# Reading a strand-pairing nanobody, one variant at a time

Start with a leucine. It sits on a strand of the target, its side chain open to a partner, and the nanobody's third binding loop (CDR3) lies alongside that strand. The target is UPF0235 protein A3E88_03555, from a Legionellales bacterium.

Target sequence: MKSDLQLKIYLQPGAKKSEIVGKHGECVKIKVQSQPVDGKANEALINFLSEKFSIAKSSISITAGLKSRFKTICIKNCDEQCGIQIQKILNGEL

Starting nanobody: QVQLQESGGGLVQAGGSLRLSCAASGSISSDIIMGWYRQAPGKEREFVATISYKSQPIYADSVKGRFTISRDNAKNTVYLQMNSLKPEDTAVYYCAVARSSNYGIITFFAYWGQGTQVTVSS

Predicted starting complex, target first:
């Protein structure tokens, strides 16, 4: 059975551009270019993560915190190489 | 090298309750993250709940308020109390244990149980 990756996010909508800002407690703080509406912000987050990590949007879901700034992201079928790539990208931003 | 032993699945009427258990053994660190996933027929596996070594839970929005995850650190055992069950909760429930990651920001669930069937009749 393939591994799943969980990511803890603190999400801030309404930014001029989407970017990883740094740590926010035990979360990665991410700003997204979106209207501050739950559906729009969530969509922008998924698009941003898909582009940033070079993974399919369909493998990304928000499994907890749909109406909260504190979100838990699941990336399905993220094998060891996928996880190393994501960790490397995050280490470069944090 | 982690072994996971699940129990507690079964058939229950809608509105009923079940309690799942999963014991972890083998080469495990004291700060493991344990959790539950489920897979309904014809659907992708989905997250249900996790609990940190500090007993801090995270729940999927679909089960929040109805399910309670807990752990017994002395036994390396995780429990899922499922209340107010609905037919949509019908699935195979998998115990999962996370491989450690730096910062605690990233969690890899690489160890999985064989699954226990939960069937909720209407």
């Amino acid at each position: 059975m393939k591994s799943d990756l969980q990511l803890k996010i603190y999400l801030q909508p309404g930014a001029k551009k989407s970017e990883i800002v740094g740590k926010h407690g035990e979360c990665v703080k991410i700003k997204v270019q979106s209207q501050p509406v739950d559906g729009k912000a969530n969509e922008a987050l998924i698009n941003f993560l898909s582009e940033k990590f070079s993974i399919a949007k369909s493998s990304i879901s928000i499994t907890a915190g749909l109406k909260s700034r504190f979100k838990t992201i699941c990336i399905k079928n993220c094998d060891e190489q996928c996880g190393i790539q994501i960790q490397k990208i995050l280490n470069g931003e944090l | 090298q982690v072994q996971l032993q699940e129990s507690g699945g079964g058939l229950v009427q809608a509105g009923g309750s079940l309690r799942l258990s999963c014991a972890a053994s083998g080469s495990i660190s004291s700060d493991i993250i344990m959790g539950w996933y489920r897979q309904a027929p014809g659907k992708e596996r989905e997250f249900v709940a996790t609990i940190s070594y500090k007993s801090q839970p995270i729940y999927a929005d679909s089960v929040k308020g109805r399910f309670t995850i807990s752990r017994d650190n002395a036994k390396n055992t995780v429990y899922l109390q499922m209340n107010s069950l609905k037919p949509e909760d019908t699935a195979v429930y998998y115990c999962a244990v996370a491989r450690s990651s730096n910062y605690g920001i990233i969690t890899f669930f690489a160890y999985w149980g064989q699954g226990t069937q939960v069937t909720v009749s209407s």

Numbering simply counts along each chain, so it won't match standard antibody schemes. The leucine is Leu5. In the starting design, CDR3 residues Ile105, Thr107 and Phe109 pair backbone to backbone with the target's Lys8, Gln6 and Asp4, while Ile106 and Phe108 pack on Leu5. Beyond the strand lies a helix carrying Glu80, Gln87 and Leu90.

Both the structures and the binding outcomes here are computed, and no experiment has tested them. Each variant is built on the running best. If it is predicted to bind better, it takes over; otherwise all its mutations are dropped.

## I58D, G104P, I105M, I106L

Assuming the I58D, G104P, I105M, I106L variant were built, would it beat the running best at binding the target? Most likely, yes; it is predicted to bind better and becomes the running best. In CDR2, Ile58 packed on Lys8 and Thr72, whereas Asp58 hydrogen-bonds to Thr72, a polar match that may help. In CDR3, Met105 keeps the pairing with Lys8 and the packing on Lys23 and Cys27, but loses Val28. Leu106 stays on Leu5 and Gln87, trading Leu90 for Leu7 and Ile86. Position 104 hardly meets the target either way. Elsewhere, the binder's Tyr103 gains the helix while its Arg45 loses Met1, Lys2 and Asp4. The four mutations came together, so none can claim the credit.

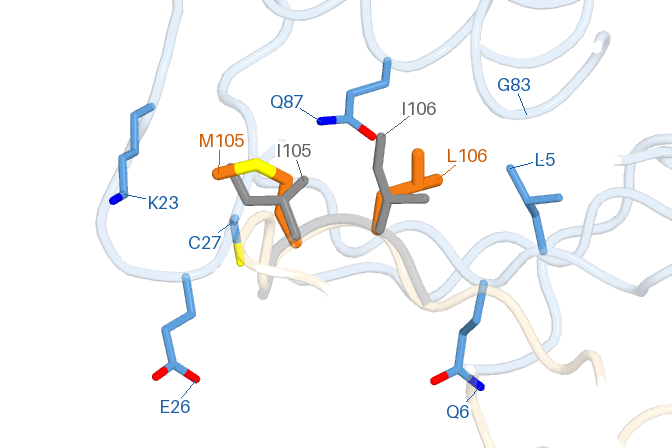
I105M and I106L beside the target's Leu5, Lys23, Cys27 and Gln87, with old side chains gray, new ones orange and target residues blue. Each close-up shows one of several predicted models, with close polar atoms joined by dashes; the description keeps to bonds found in a majority of the models.

## T50D, R99Y, L106Y

What does T50D, R99Y, L106Y do to the strength of the complex? It is predicted to weaken it. Arg99, in CDR3, had a salt bridge with the target's Glu80, and Tyr99 has no steady contact. Tyr106 reaches Leu90 and hydrogen-bonds to Asn91, but leaves Leu5 and Ile86. Position 50, in CDR2, only grazes Gln6 before and after. Losing a positive charge opposite Glu80 is a plausible part of the cost.

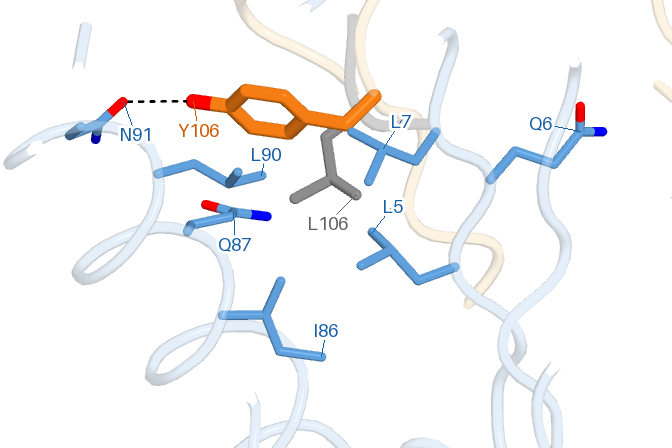
L106Y beside the target's Leu5, Leu7, Gln87, Leu90 and Asn91.

## Y103P, L106I, F108L

With respect to the target, does the Y103P, L106I, F108L variant of the binder bind more tightly than the running best? No; binding is predicted to be weaker. All three residues are in CDR3. Tyr103 packed on Gln87, Leu90 and Asn91 and hydrogen-bonded to Asn91; Pro103 merely grazes Gln87. Ile106 swaps Leu7 and Ile86 for Leu90. Leu108 keeps Ser3 and Leu5 but gives up Asp79 and Glu80. Smaller side chains at 103 and 108 probably cover less of the target.

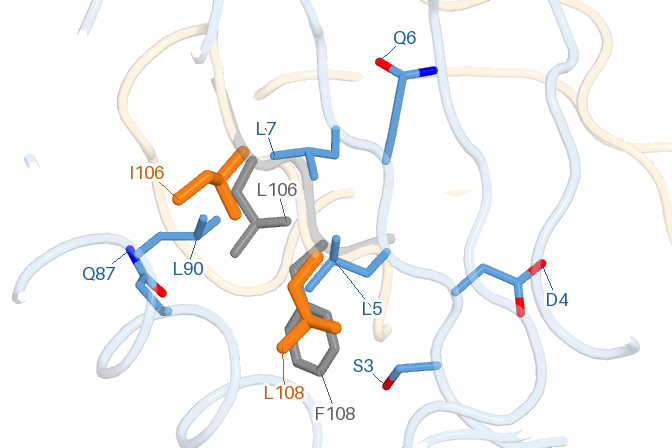
L106I and F108L beside the target's Ser3, Leu5, Leu7, Gln87 and Leu90.

## Y59S, Y103A, L106I, F109Y

Assuming the Y59S, Y103A, L106I, F109Y variant were built, would it beat the running best at binding the target? Probably not; it is predicted to fall far short. The model can't place this variant reliably, so its new contacts can't be read. What was at stake is clearer: Tyr103's hold on the helix, Leu106's packing on Leu5, Leu7, Ile86 and Gln87, and Phe109's packing on Gln6 beside its backbone pairing with Asp4. Tyr59, in CDR2, only brushed Thr63 and Ala64. Cutting residue 103 down to alanine may well contribute, since it removes most of a large side chain.

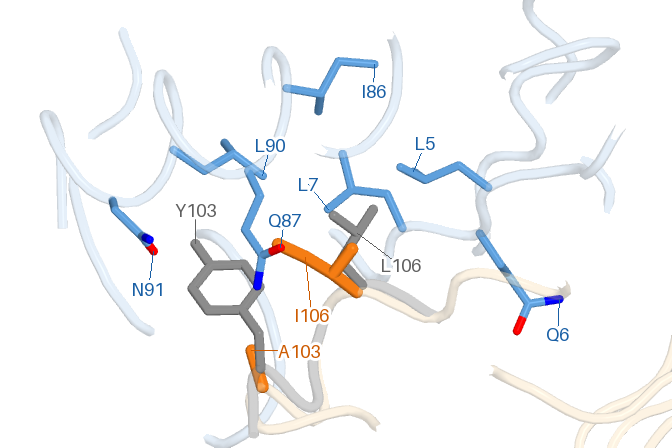
Y103A and L106I beside the target's Leu5, Leu7, Gln87, Leu90 and Asn91.

## T50V, Y103L, T107Y

What does T50V, Y103L, T107Y do to the strength of the complex? It is predicted to strengthen it, and all three mutations are carried forward. Leu103 still packs on Gln87, Leu90 and Asn91, though the hydrogen bond to Asn91 is gone. Tyr107 retains Thr107's backbone pairing with Gln6 and adds packing on Gln6 and Lys8. Val50, like Thr50, barely meets Gln6. The larger tyrosine's extra contact is a likely help, but the three changes aren't separated.

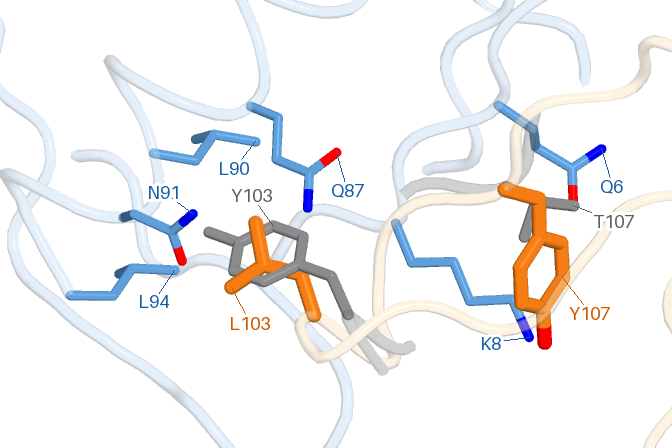
Y103L and T107Y beside the target's Gln6, Lys8, Gln87, Leu90 and Asn91.

## D31S, M105V, F109V

With respect to the target, does the D31S, M105V, F109V variant of the binder bind more tightly than the running best? No; binding is predicted to be much weaker. Again the model offers no dependable placement. Before the change, Met105 paired with Lys8 and packed on Lys23, Cys27, Val28 and Leu94, and Phe109 paired with Asp4 and packed on Gln6. Asp31, in CDR1, had no steady contact. Valine is smaller than either CDR3 residue it replaces, so lost packing is a reasonable suspicion.

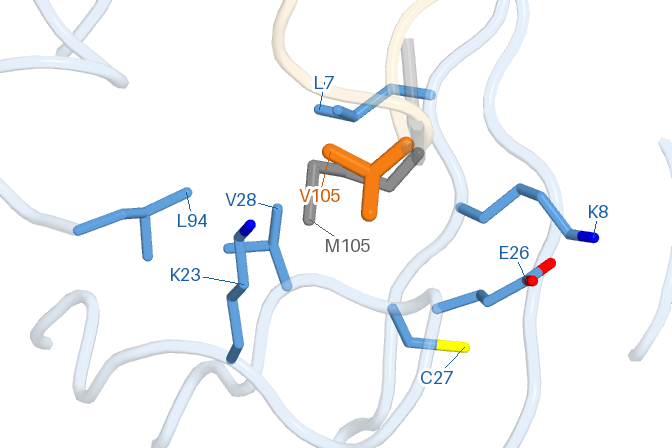
M105V beside the target's Lys8, Lys23, Cys27, Val28 and Leu94.

## S55D, N102G, L103F, Y107K

Assuming the S55D, N102G, L103F, Y107K variant were built, would it beat the running best at binding the target? Probably not; it is predicted to fall short. Gly102 loses Asn102's hydrogen bond to Gln87. Phe103 holds Leu90 and reaches Leu94, but leaves Gln87 and Asn91. Lys107 keeps the backbone pairing yet drops the packing on Gln6 and Lys8, and a positive charge is a poor match for the nearby Lys8. Position 55, in CDR2, makes no steady contact, though the binder's Asp58 gains a salt bridge with Lys8.

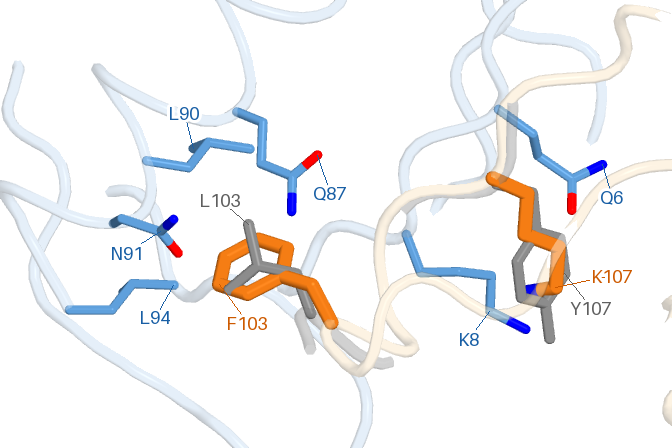
L103F and Y107K beside the target's Gln6, Lys8, Gln87, Leu90 and Leu94.

## Q56S, N102G, L103G

What does Q56S, N102G, L103G do to the strength of the complex? It is predicted to weaken it greatly. Leu103 packed on Gln87, Leu90 and Asn91, and Gly103 has no steady contact there. Gly102 again gives up the hydrogen bond to Gln87. Position 56, in CDR2, touches nothing steadily in either form. Glycine has no side chain to cover the helix, which probably matters at 103.

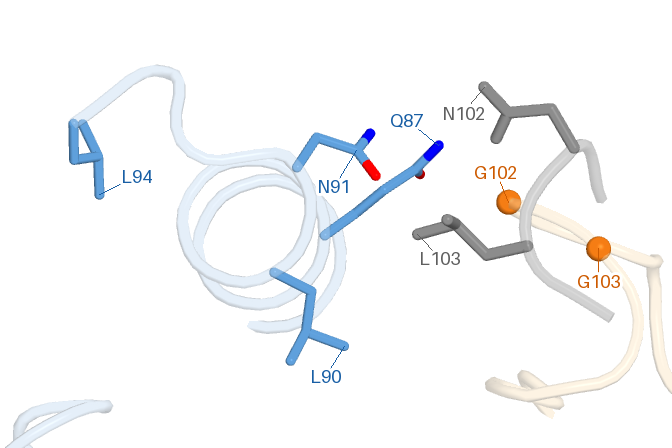
N102G and L103G beside the target's Gln87, Leu90, Asn91 and Leu94.

## D31S, V50T, F109V

With respect to the target, does the D31S, V50T, F109V variant of the binder bind more tightly than the running best? No; binding is predicted to be weaker. Val109 preserves the backbone pairing with Asp4, but its side chain packs on Asp4 instead of Gln6. Positions 31 and 50 contribute little contact before or after. The loss of phenylalanine's bulk is the likeliest reason visible here.

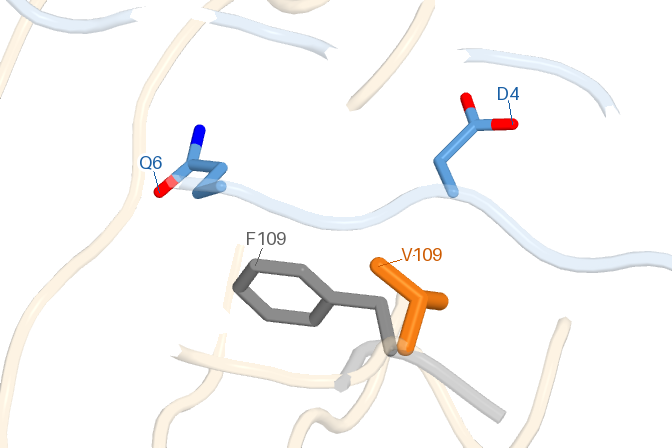
F109V beside the target's Asp4 and Gln6.

## Q56S, S101L, N102G

Assuming the Q56S, S101L, N102G variant were built, would it beat the running best at binding the target? Most likely, yes, and by a large predicted margin, so it becomes the running best. Ser101, in CDR3, barely met Gln87; Leu101 packs on Gly83 and Gln87, and its backbone hydrogen-bonds to Gln87. That may make up for the bond lost with Asn102. The binder's Ser55 also gains a hydrogen bond to Glu26, and Arg99 a salt bridge with Glu80. Q56S and N102G also appeared in the losing variant with L103G, so they don't guarantee a gain. Leucine's added nonpolar surface is a plausible contributor, though S101L was never tried alone.

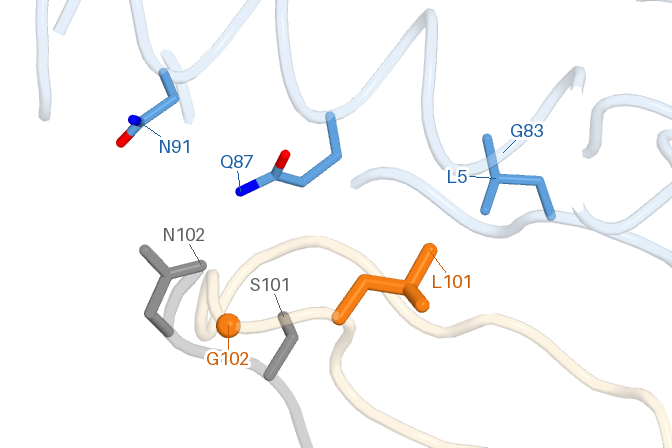
S101L and N102G beside the target's Leu5, Gly83, Gln87 and Asn91.

## S55M, Y59K, L101F, Y107F

What does S55M, Y59K, L101F, Y107F do to the strength of the complex? It is predicted to weaken it. Met55 replaces a hydrogen bond to Glu26 with packing on Lys8 and Glu26. Phe101 keeps Leu101's contacts and adds Ile84, while Phe107 keeps Gln6 and adds Lys8. Position 59 only brushes Ala64. With so much retained, the contacts don't explain the loss.

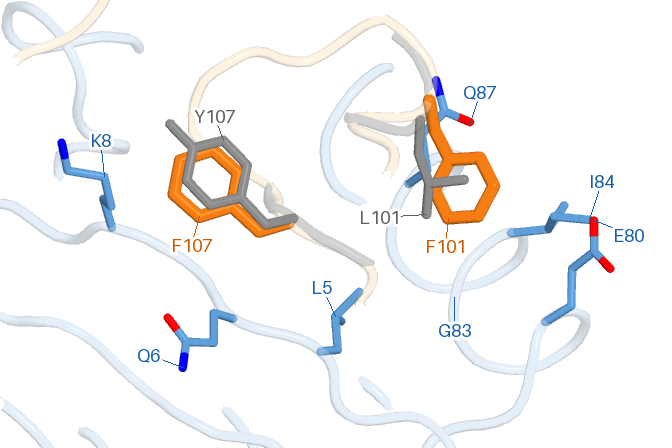
L101F and Y107F beside the target's Gln6, Lys8, Gly83, Ile84 and Gln87.

## V50T, R99K, F109V

With respect to the target, does the V50T, R99K, F109V variant of the binder bind more tightly than the running best? No; binding is predicted to be much weaker. Lys99 maintains the salt bridge with Glu80. Val109 keeps its pairing with Asp4 and gains a backbone hydrogen bond to Ser3, but again packs on Asp4 instead of Gln6. Position 50 still just grazes Gln6. Valine's smaller side chain may be part of the problem, though the contacts don't account for so large a drop.

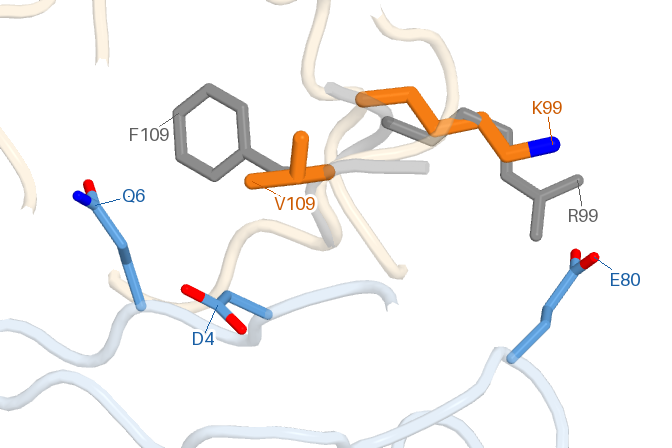
R99K and F109V beside the target's Asp4, Gln6 and Glu80.

## D58S, L106H, F109H

Assuming the D58S, L106H, F109H variant were built, would it beat the running best at binding the target? Probably not; it is predicted to fall far short. No reliable placement emerges from the model. At risk were Asp58's hydrogen bond to Thr72, Leu106's packing on Leu5, Leu7, Gln87 and Leu90, and Phe109's packing on Gln6. Histidine is more polar than leucine, a likely mismatch beside three target leucines.

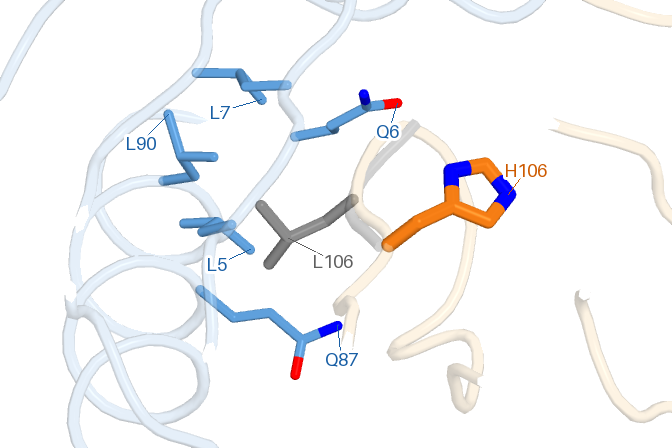
L106H beside the target's Leu5, Leu7, Gln87 and Leu90.

## S55G, R99K, F109V

What does S55G, R99K, F109V do to the strength of the complex? It is predicted to weaken it greatly. Gly55 loses the hydrogen bond to Glu26, and Lys99, this time, loses the salt bridge with Glu80. Val109 still pairs with Asp4 but no longer packs on Gln6. Fewer polar and charged contacts probably add to the cost of the smaller residue at 109.

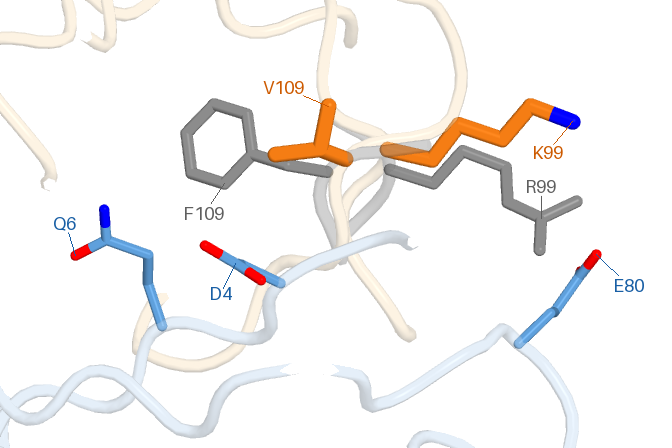
R99K and F109V beside the target's Asp4, Gln6 and Glu80.

## M105Y, L106N, Y107R, F108Y

With respect to the target, does the M105Y, L106N, Y107R, F108Y variant of the binder bind more tightly than the running best? No; binding is predicted to be weaker. Tyr105 keeps its pairing with Lys8 but leaves Lys23 and Leu94 for Leu90. Asn106 only grazes the surface where Leu106 packed. Arg107 hydrogen-bonds to Gln6 but puts its positive charge near Lys8. Tyr108 gains hydrogen bonds to Ser3 and the backbone of Glu80, yet loses Leu5. Polar asparagine in a greasy spot is a likely weakness.

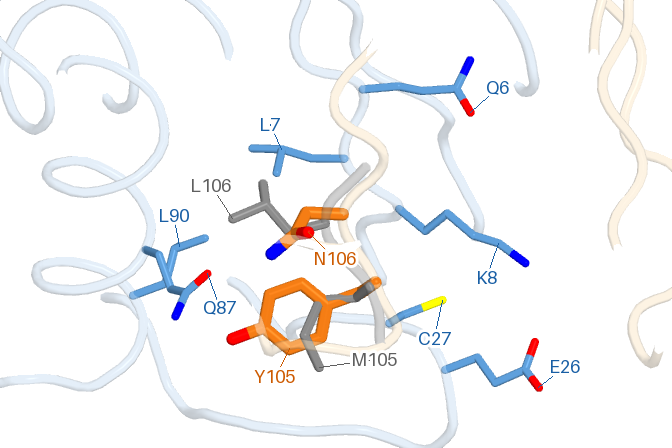
M105Y and L106N beside the target's Leu7, Lys8, Cys27, Gln87 and Leu90.

## D58S, L103M, Y107E, F108L

Assuming the D58S, L103M, Y107E, F108L variant were built, would it beat the running best at binding the target? Probably not; it is predicted to fall short. Glu107 forms a salt bridge with Lys8 but gives up packing on Gln6. Ser58 loses the hydrogen bond to Thr72, and Leu108 loses Asp79. Met103 packs on Gln87 and Leu90 just as Leu103 did. The new charge pair apparently doesn't repay the other losses.

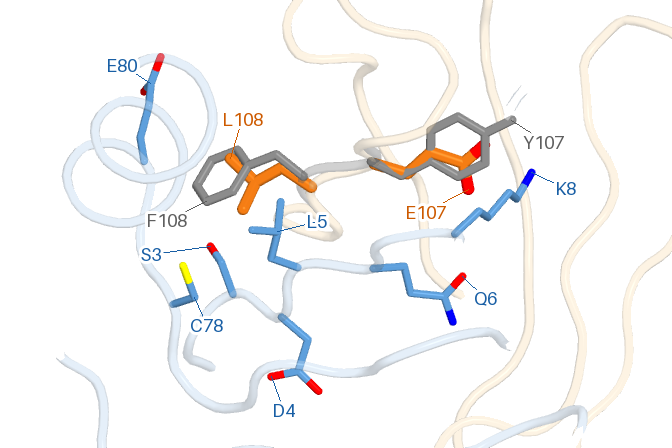
Y107E and F108L beside the target's Ser3, Leu5, Gln6, Lys8 and Glu80.

## R99K, L101I, F108Y

What does R99K, L101I, F108Y do to the strength of the complex? It is predicted to weaken it greatly. Lys99 loses the salt bridge with Glu80. Ile101 gains Leu5 but gives up Gly83 and the backbone hydrogen bond to Gln87. Tyr108 stays on Ser3 and Leu5 but leaves Asp79 and Glu80. The missing charge pair is one likely cost among several.

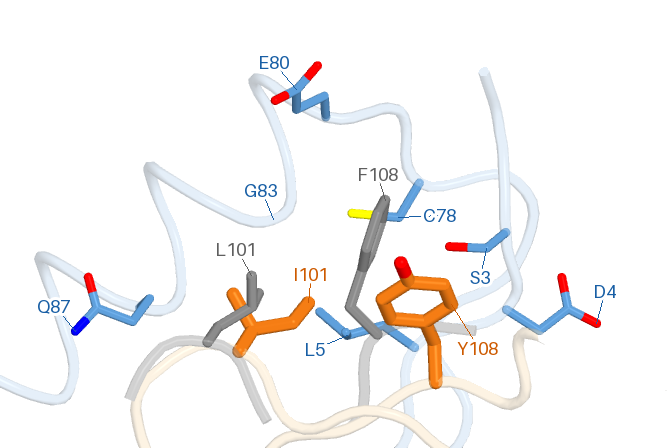
L101I and F108Y beside the target's Ser3, Leu5, Glu80, Gly83 and Gln87.

## The design that stands at the end

The overall best is the Q56S, S101L, N102G variant, which also carries the mutations from the two earlier gains. It is predicted to bind far better than the starting nanobody.

Final nanobody: QVQLQESGGGLVQAGGSLRLSCAASGSISSDIIMGWYRQAPGKEREFVAVISYKSSPDYADSVKGRFTISRDNAKNTVYLQMNSLKPEDTAVYYCAVARSLGLPMLYFFAYWGQGTQVTVSS

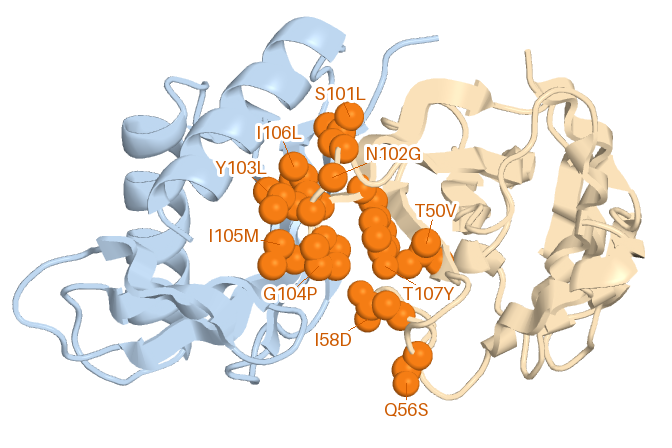
The whole final complex, with the target pale blue, the binder pale orange and the side chains that differ from the start shown as orange spheres.

## What this target wants from a binder

The predictions favor a CDR3 that pairs with the target strand from Asp4 to Lys8 and fills the space between that strand and the helix. Backbone pairing alone isn't enough: several losing variants keep it.

Leucine is the favored residue at 106, against Leu5, Leu7, Gln87 and Leu90; isoleucine, tyrosine, asparagine and histidine all appeared in losing variants. Leucine also looks best at 103 and 101, facing the helix. Glycine, alanine and proline at 103 are best avoided, and bulkier phenylalanine didn't help at either position.

Methionine suits 105, near Lys23, Cys27 and Val28, better than valine or tyrosine did. Phenylalanine is favored at 108 and 109, where every replacement came in a losing variant. At 107, tyrosine is the safest choice: lysine and arginine bring positive charge toward Lys8, and neither glutamate nor phenylalanine did better.

Around this core, the predictions favor arginine at 99 for Glu80, aspartate at 58 for Thr72 and serine at 55 for Glu26. Most of these mutations were tried in groups, so each preference is a lead to test singly, not a settled rule.